The target is a bacterial protein of the DUF2461 family, possibly a single domain of it. Its binding site combines a strand, available for backbone pairing, with a neighbouring, largely hydrophobic helical surface.

Target sequence: DLKKLRQEIDYNFADFQKIIQHKNFRAVYGDLDLSAELSLSRAPKGYEEDNPAIKYIKLKSFIATHTIADSTLTDKSLVKQITQSFKALHPL

The starting binder has 70 residues: PLIIRAHILPGGEVEVVFEDDDGEIVARPPPLREIDERFLRFLEELSESAEGMTPEEFRERLRRLARRFQ

The two are predicted to dock like this:
């Protein structure tokens, strides 16, 4: 239910932002996927375009992506990178 | 490449999938709050099997291992 998720982001934006902007999260994922096909073109009902969290409130899906290069798949650091990916998600 | 994609669900739960570059799901690890010795053993087996593999061989190995942990 997107309504509940949007309300939580709006009310708790500082806490949400701490997680998404933490250096571990940014190093692994960058940001959430903000591509146009995952976003509404206009703010949903009940929200204004100038809301500080609007780019996340417009999301239809909340997705973070970590791409591990083919060169890393055959390297001993692979398990470390996978573990770092999960640790970055844990505060959510 | 191997893609780790996290879906943040209503209610705050996070679902993670491993995908290939075509977007096909290679594996579904356990939910984050349920990660334990079983998942760590899965990762160790994966790491041990990775030496000397082509990336395509690795992804096929991951598919086989993932079926064993579902």
């Amino acid at each position: 239910d997107l309504k509940k998720l949007r309300q939580e982001i709006d009310y708790n934006f500082a806490d949400f932002q701490k997680i998404i902007q933490h250096k571990n999260f940014r190093a692994v994922y960058g940001d959430l996927d903000l591509s146009a096909e995952l976003s509404l073109s206009r703010a949903p009902k009940g929200y204004e375009e100038d809301n500080p969290a609007i780019k996340y409130i417009k999301l239809k899906s909340f997705i973070a992506t970590h791409t591990i290069a083919d060169s890393t798949l055959t390297d001993k650091s692979l398990v470390k990178q996978i573990t770092q990916s999960f640790k970055a998600l844990h505060p959510l | 490449p191997l893609i780790i994609r996290a879906h943040i669900l209503p209610g705050g739960e996070v679902e993670v999938v491993f995908e290939d570059d075509d977007g096909e799901i290679v594996a579904r690890p356990p939910p984050l709050r349920e990660i334990d010795e079983r998942f760590l053993r899965f990762l160790e087996e994966l790491s041990e099997s990775a030496e000397g593999m082509t990336p395509e061989e690795f992804r096929e190995r991951l598919r086989r291992l993932a079926r064993r942990f579902q």

The binder's first strand pairs with the target strand running from F62 to I68, while its second strand, loops and two helices cover the surface from target D70 to L92. Every structure and outcome here is computed, and none comes from a binding experiment. Each candidate is compared with the parent sequence, the best design up to that point. Residues belong to the binder unless marked as the target's.

What does L2W/V14I do to the two strands?

L2, in the first strand, makes a backbone hydrogen bond with target I68 and touches target L73. V14, in the second, meets target L92. The pair is predicted to be strongly deleterious, and no reliable binding arrangement emerges. Tryptophan may be too bulky at the end of the paired strand, though the larger side chain at position 14 could also contribute.

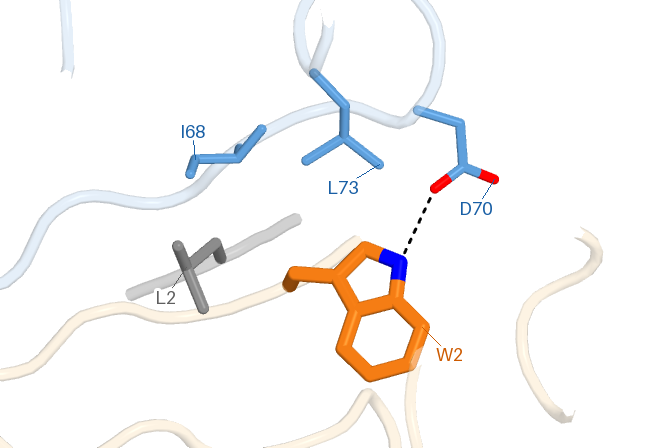
L2W near target I68, D70 and L73, with the old side chain in gray, the new one in orange and target residues in blue. In every panel, a dashed line is a polar contact in that particular model; only those that persist from model to model count as bonds in the text.

How does A6F/L9V fare?

A6 pairs with the backbone of target A64 and contacts target L89, while L9 only grazes target L5. This candidate is predicted to be neutral, so the parent sequence stays. F6 keeps the backbone bond and reaches target Y29, S85, F86 and L89, and V9 has no lasting contact. There seems to be room for a ring, but contacts lost at R5, V14 and P29 may offset the gain.

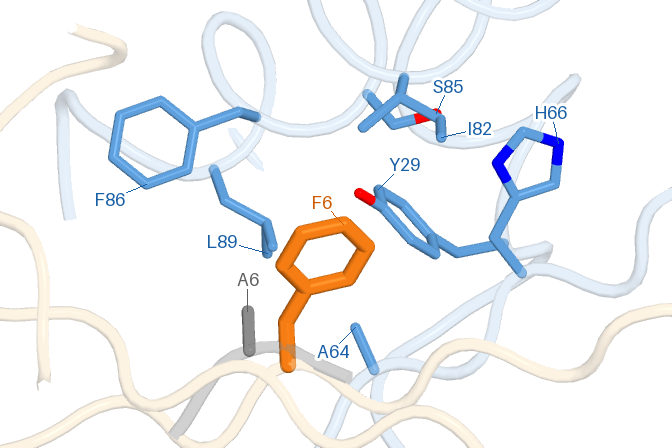
A6F among target Y29, A64, S85, F86 and L89.

What happens with the two glutamates of A6E/R59E?

A6 faces target L89, and R59, in the second helix, forms a salt bridge with target D70. The substitutions are predicted to be severely deleterious, leaving no trustworthy model of the complex. E6 would put a charge in hydrophobic surroundings, a likely cost, and E59 could not make the salt bridge. This candidate alone cannot separate the two effects.

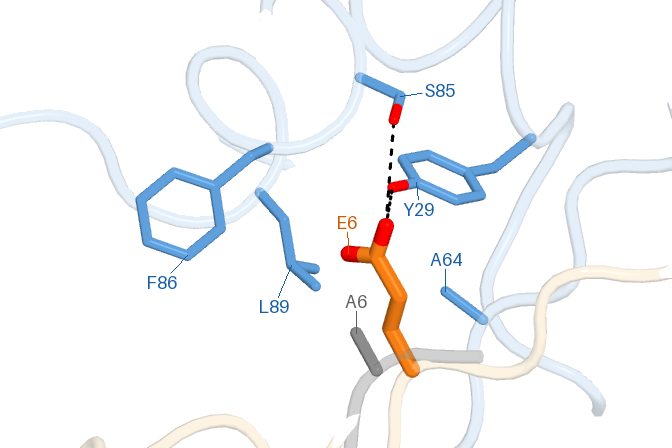
A6E beside target Y29, A64, F86 and L89.

And if the substitutions are F18G/R59Q?

F18, in the second strand, lies against target F86, and R59 pairs with target D70. A strongly deleterious effect is predicted, and the binder cannot be placed with any certainty. Glycine removes an aromatic contact and tends to destabilize strands, which may matter more than the charge lost at position 59.

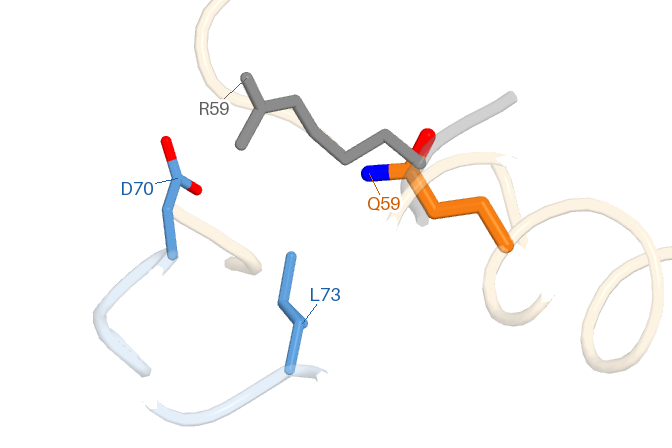
R59Q near target D70 and L73.

What follows from I4S/F58K?

I4 bonds to the backbone of target H66 and contacts target I68 and I82. F58, in the second helix, rests against target L73 and L78. The change is predicted to be highly deleterious, again without a dependable complex. Both substitutions put polar groups where hydrophobic side chains meet, so either could be responsible.

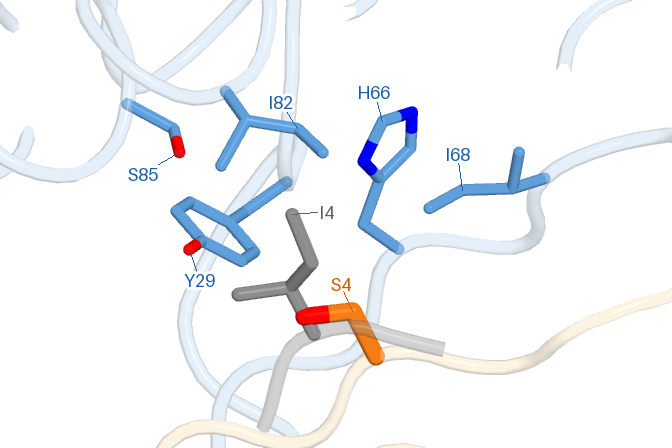
I4S among target Y29, H66, I68 and I82.

Does I8L/P10R make a difference?

I8 pairs with the backbone of target F62 and touches target L92, while P10, in the following loop, meets target D1. The prediction is neutral, and neither substitution is kept. L8 preserves both interactions and adds packing against target F62. R10 still touches target D1, without forming a salt bridge. Similar contacts plausibly explain the similar result.

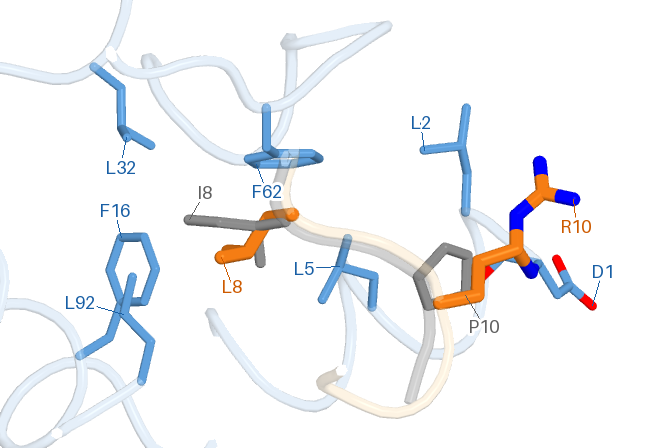
I8L and P10R with target D1, L5, F62 and L92.

Where does P29A/R59E leave the design?

P29, in a loop, contacts target F86, and R59 supplies the salt bridge to target D70. Together the substitutions are predicted to be neutral, and the parent sequence is unchanged. A29 still reaches target F86, while E59 has no stable contact with the target. The salt bridge therefore looks dispensable here, which points to A6E as the main problem in A6E/R59E.

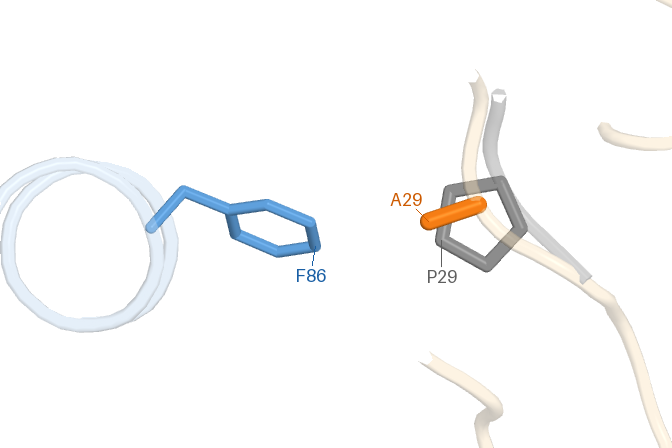
P29A next to target F86.

What comes of I35A/D36E in the first helix?

I35 touches target F86, whereas D36 makes no persistent contact. This pair is predicted to be beneficial and becomes the parent sequence. A35 gives up its contact, but E36 lies against target F86 and hydrogen-bonds to target H90. Elsewhere, I4 gains packing with target H66 and V16 loses target F86. Glutamate's extra methylene probably supplies the reach, although the smaller residue at position 35 may also help the helix settle.

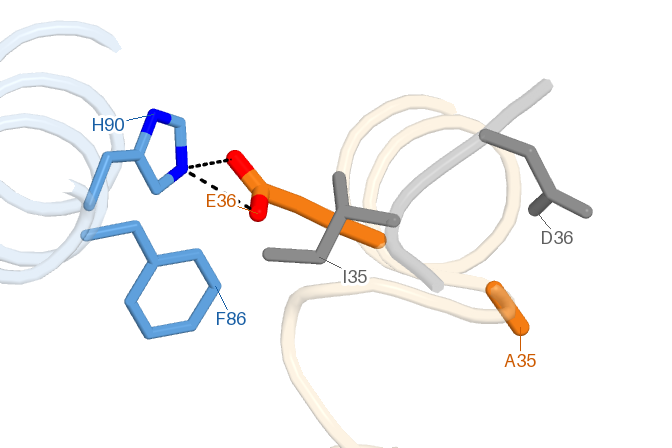
D36E and I35A near target F86 and H90, with the old binder laid onto the new pose.

How does the new parent sequence respond to I4N/P55Y?

I4 now sits against target H66 and I68, and P55, in the second helix, touches target D70. The candidate is predicted to be strongly deleterious. N4 keeps the backbone pairing and hydrogen-bonds to target Y29 but loses target I68, while Y55 contacts target D70 and L73. E36 and L40 both leave target F86. A new polar bond may be poor compensation for hydrophobic packing, though the tyrosine could share the blame.

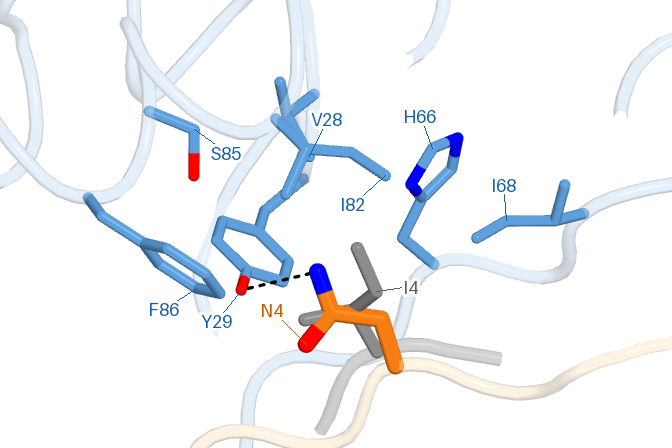
I4N among target Y29, H66, I68 and I82.

What is the effect of F39V/L43I?

Both residues are in the first helix, F39 against target F86 and L43 against target V79 and I82. The effect is predicted to be deleterious. V39 still touches target F86, and I43 contacts target I82 and F86 but not V79. E36, L40 and E44 also lose contacts. Both new side chains branch at the beta carbon, which suits helices less well and may shift this one.

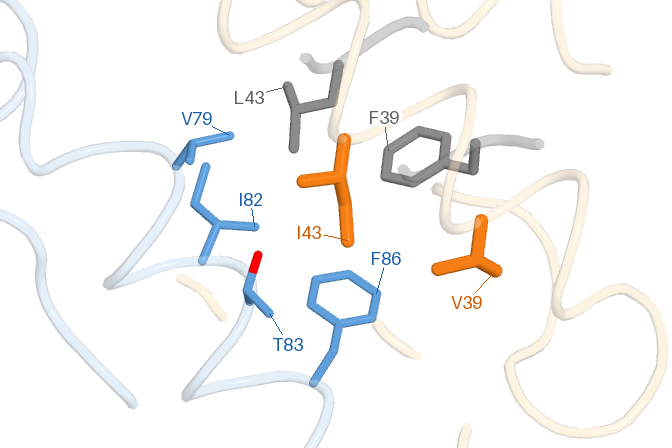
L43I and F39V with target V79, I82, T83 and F86, the old binder laid onto the new pose.

What about F18Y/F39K?

F18 contacts target I82 and F86, and F39 also meets target F86. Replacing both is predicted to be strongly deleterious. Y18 only brushes target I82, S85 and F86, and K39 hardly reaches target H90. F42 and L43 move against target F86 as E36 and L40 leave it. A hydroxyl and a charge probably fit poorly in this hydrophobic cluster.

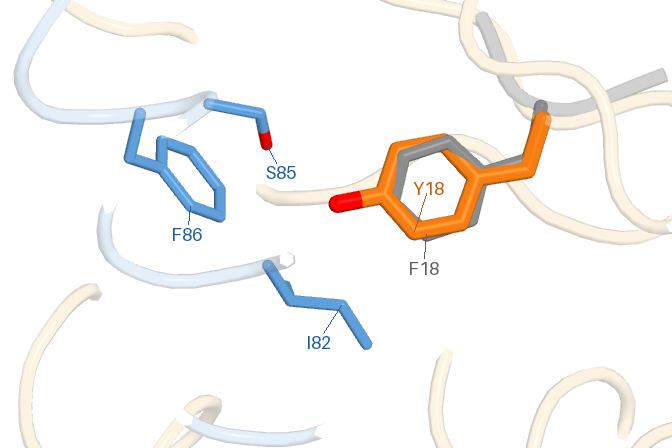
F18Y beside target I82, S85 and F86.

How does P29R/R59H compare with the parent sequence?

P29 touches target F86, and R59 has its salt bridge with target D70. This combination is predicted to be deleterious. R29 makes only glancing contact with target F86 and H90, H59 exchanges the salt bridge for contact with target L73, and D21 comes near the like-charged target D70. Since P29A/R59E is tolerated without the bridge, the long, charged arginine at position 29 is the likelier cause.

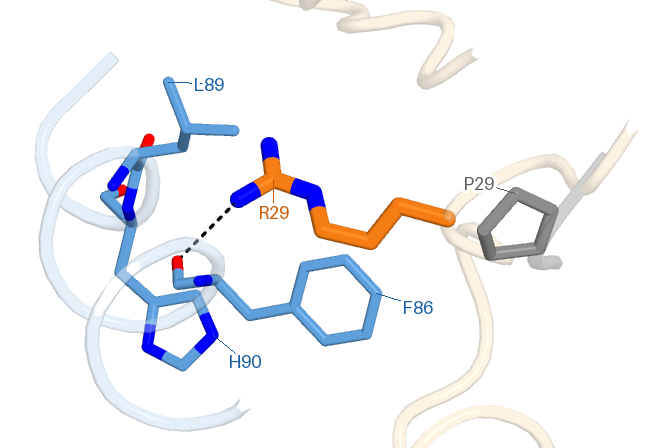
P29R near target F86, L89 and H90, with the old binder laid onto the new pose.

What do the two arginines of L2R/A6R bring?

L2 and A6 pair with the backbones of target I68 and A64, and their side chains face target L73 and L89 respectively. A severely deleterious outcome is predicted, with no credible docked structure. This face of the strand appears unsuited to charge, in keeping with A6E/R59E, although neither arginine is tested alone.

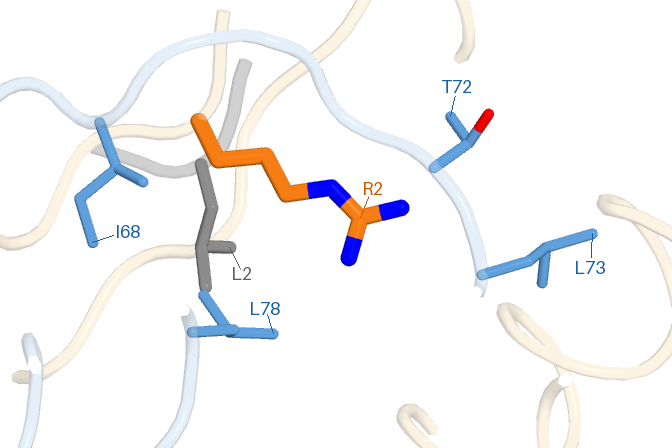
L2R among target I68, T72, L73 and L78.

What changes with P31F/R59K?

P31, in the loop before the first helix, has no regular contact with the target, while R59 pairs with target D70. The candidate is predicted to be strongly beneficial, and both substitutions join the parent sequence. F31 lies against target F86, L89 and H90. K59 retains the salt bridge and touches target L73, and I8 gains packing with target L5 and F62. The ring covering more hydrophobic surface is the most plausible explanation, but its share is not isolated.

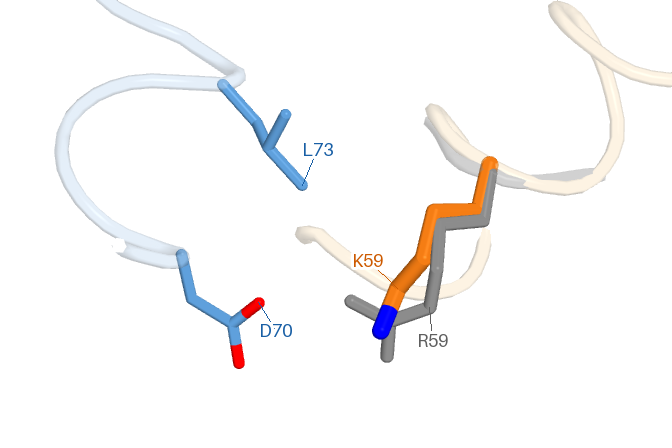
R59K with target D70 and L73.

How does I8W/M53G turn out?

I8 now contacts target L5, F62 and L92, while M53, in the loop between the helices, skims target T74. The pair is predicted to be strongly deleterious. W8 keeps its backbone bond and reaches target F16, F25, L32, F62, A64 and L89, but leaves target L5 and L92. G53 remains marginal, and P10, V14 and P29 lose contacts. The large ring may displace its neighbours, or glycine may loosen the loop.

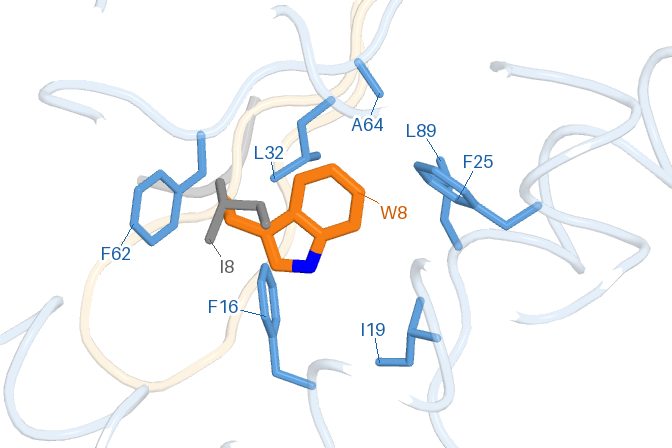
I8W among target F16, F25, L32, F62, A64 and L89.

What do the two isoleucines of L2I/S47I do?

L2 bonds to the backbone of target I68 and touches target L73. S47, in the first helix, lies just within reach of target D75, K76, L78 and V79. The substitutions are predicted to be highly deleterious. I2 keeps the same interactions, I47 contacts target L78 and V79, and L43 loses target V79. Crowding is possible, but the contacts do not explain so large an effect.

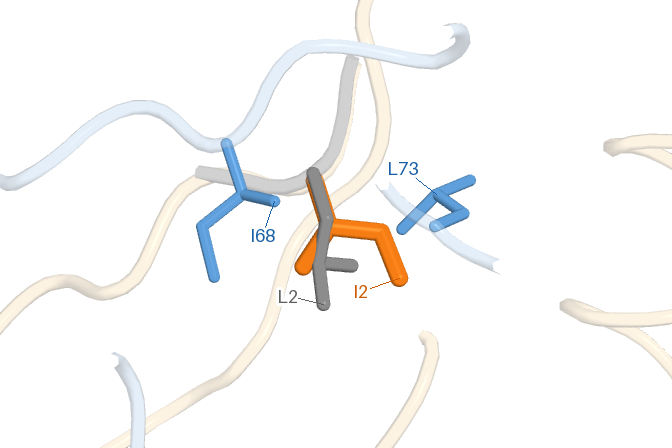
L2I beside target I68 and L73.

Where does I8V/F58Y land?

I8 sits among target L5, F62 and L92, and F58 against target L73 and L78. This candidate is predicted to be deleterious. The shorter V8 no longer reaches target L92, while Y58 keeps both neighbours. The cost may come from less complete filling at position 8, a hydroxyl in hydrophobic surroundings at position 58, or both.

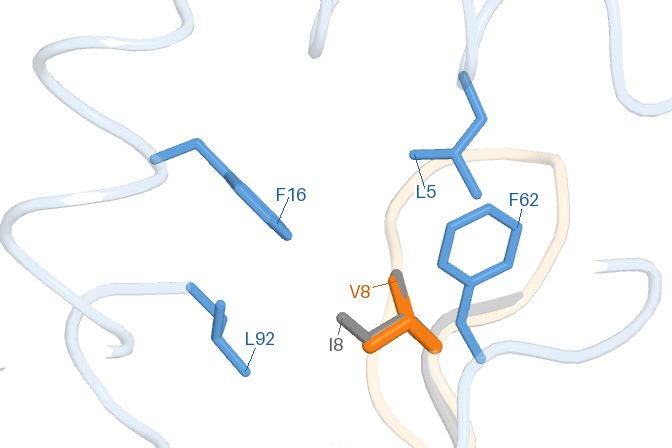
I8V with target L5, F16, F62 and L92.

And what is the result of I8A/F58M?

Again, I8 contacts target L5, F62 and L92, and F58 target L73 and L78. The prediction is deleterious. A8 keeps only its backbone bond to target F62, M58 touches target T74 in place of the leucines, and K59 loses its salt bridge. Thinner hydrophobic packing at both ends of the interface is the likely reason.

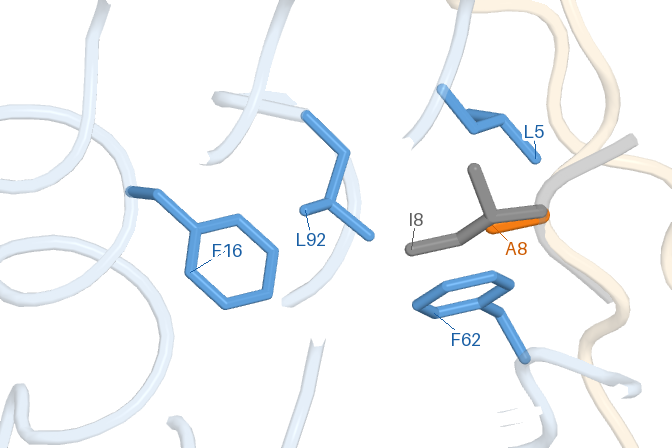
I8A near target L5, F16, F62 and L92.

Which design comes out best overall?

It carries P31F/I35A/D36E/R59K. It is predicted to bind far better than the starting design, and its interface is modelled with confidence.

Its sequence is: PLIIRAHILPGGEVEVVFEDDDGEIVARPPFLREAEERFLRFLEELSESAEGMTPEEFKERLRRLARRFQ

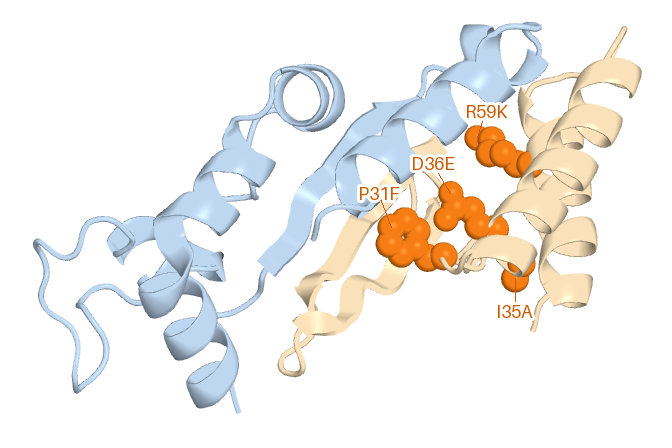
The whole final complex, with the target in pale blue, the binder in pale orange and the side chains that differ from the start as orange spheres.

What does this target want from a binder?

The predictions favor a strand whose positions 2, 4, 6 and 8 pair with the backbones of target I68, H66, A64 and F62 and present hydrophobic side chains. The best design has leucine at 2, isoleucine at 4, alanine at 6 and isoleucine at 8. Phenylalanine at 6 and leucine at 8 appear tolerated.

They also favor close cover of target F86, L89 and H90, with phenylalanines at 18 and 31, a compact residue at 29, and glutamate at 36, alongside alanine at 35, reaching target H90. Phenylalanine at 39 and leucine at 43 seem worth keeping. At the other end, phenylalanine at 58 suits target L73 and L78, and lysine at 59 pairs with target D70, though that bridge seems secondary.

Because substitutions come in pairs, single-position preferences remain inferences. The predictions argue against charged or polar groups in the hydrophobic contacts, tryptophan at 2 or 8, smaller side chains at 8, and new beta-branched residues on the first helix's binding face. Added contacts do not by themselves bring better predicted binding.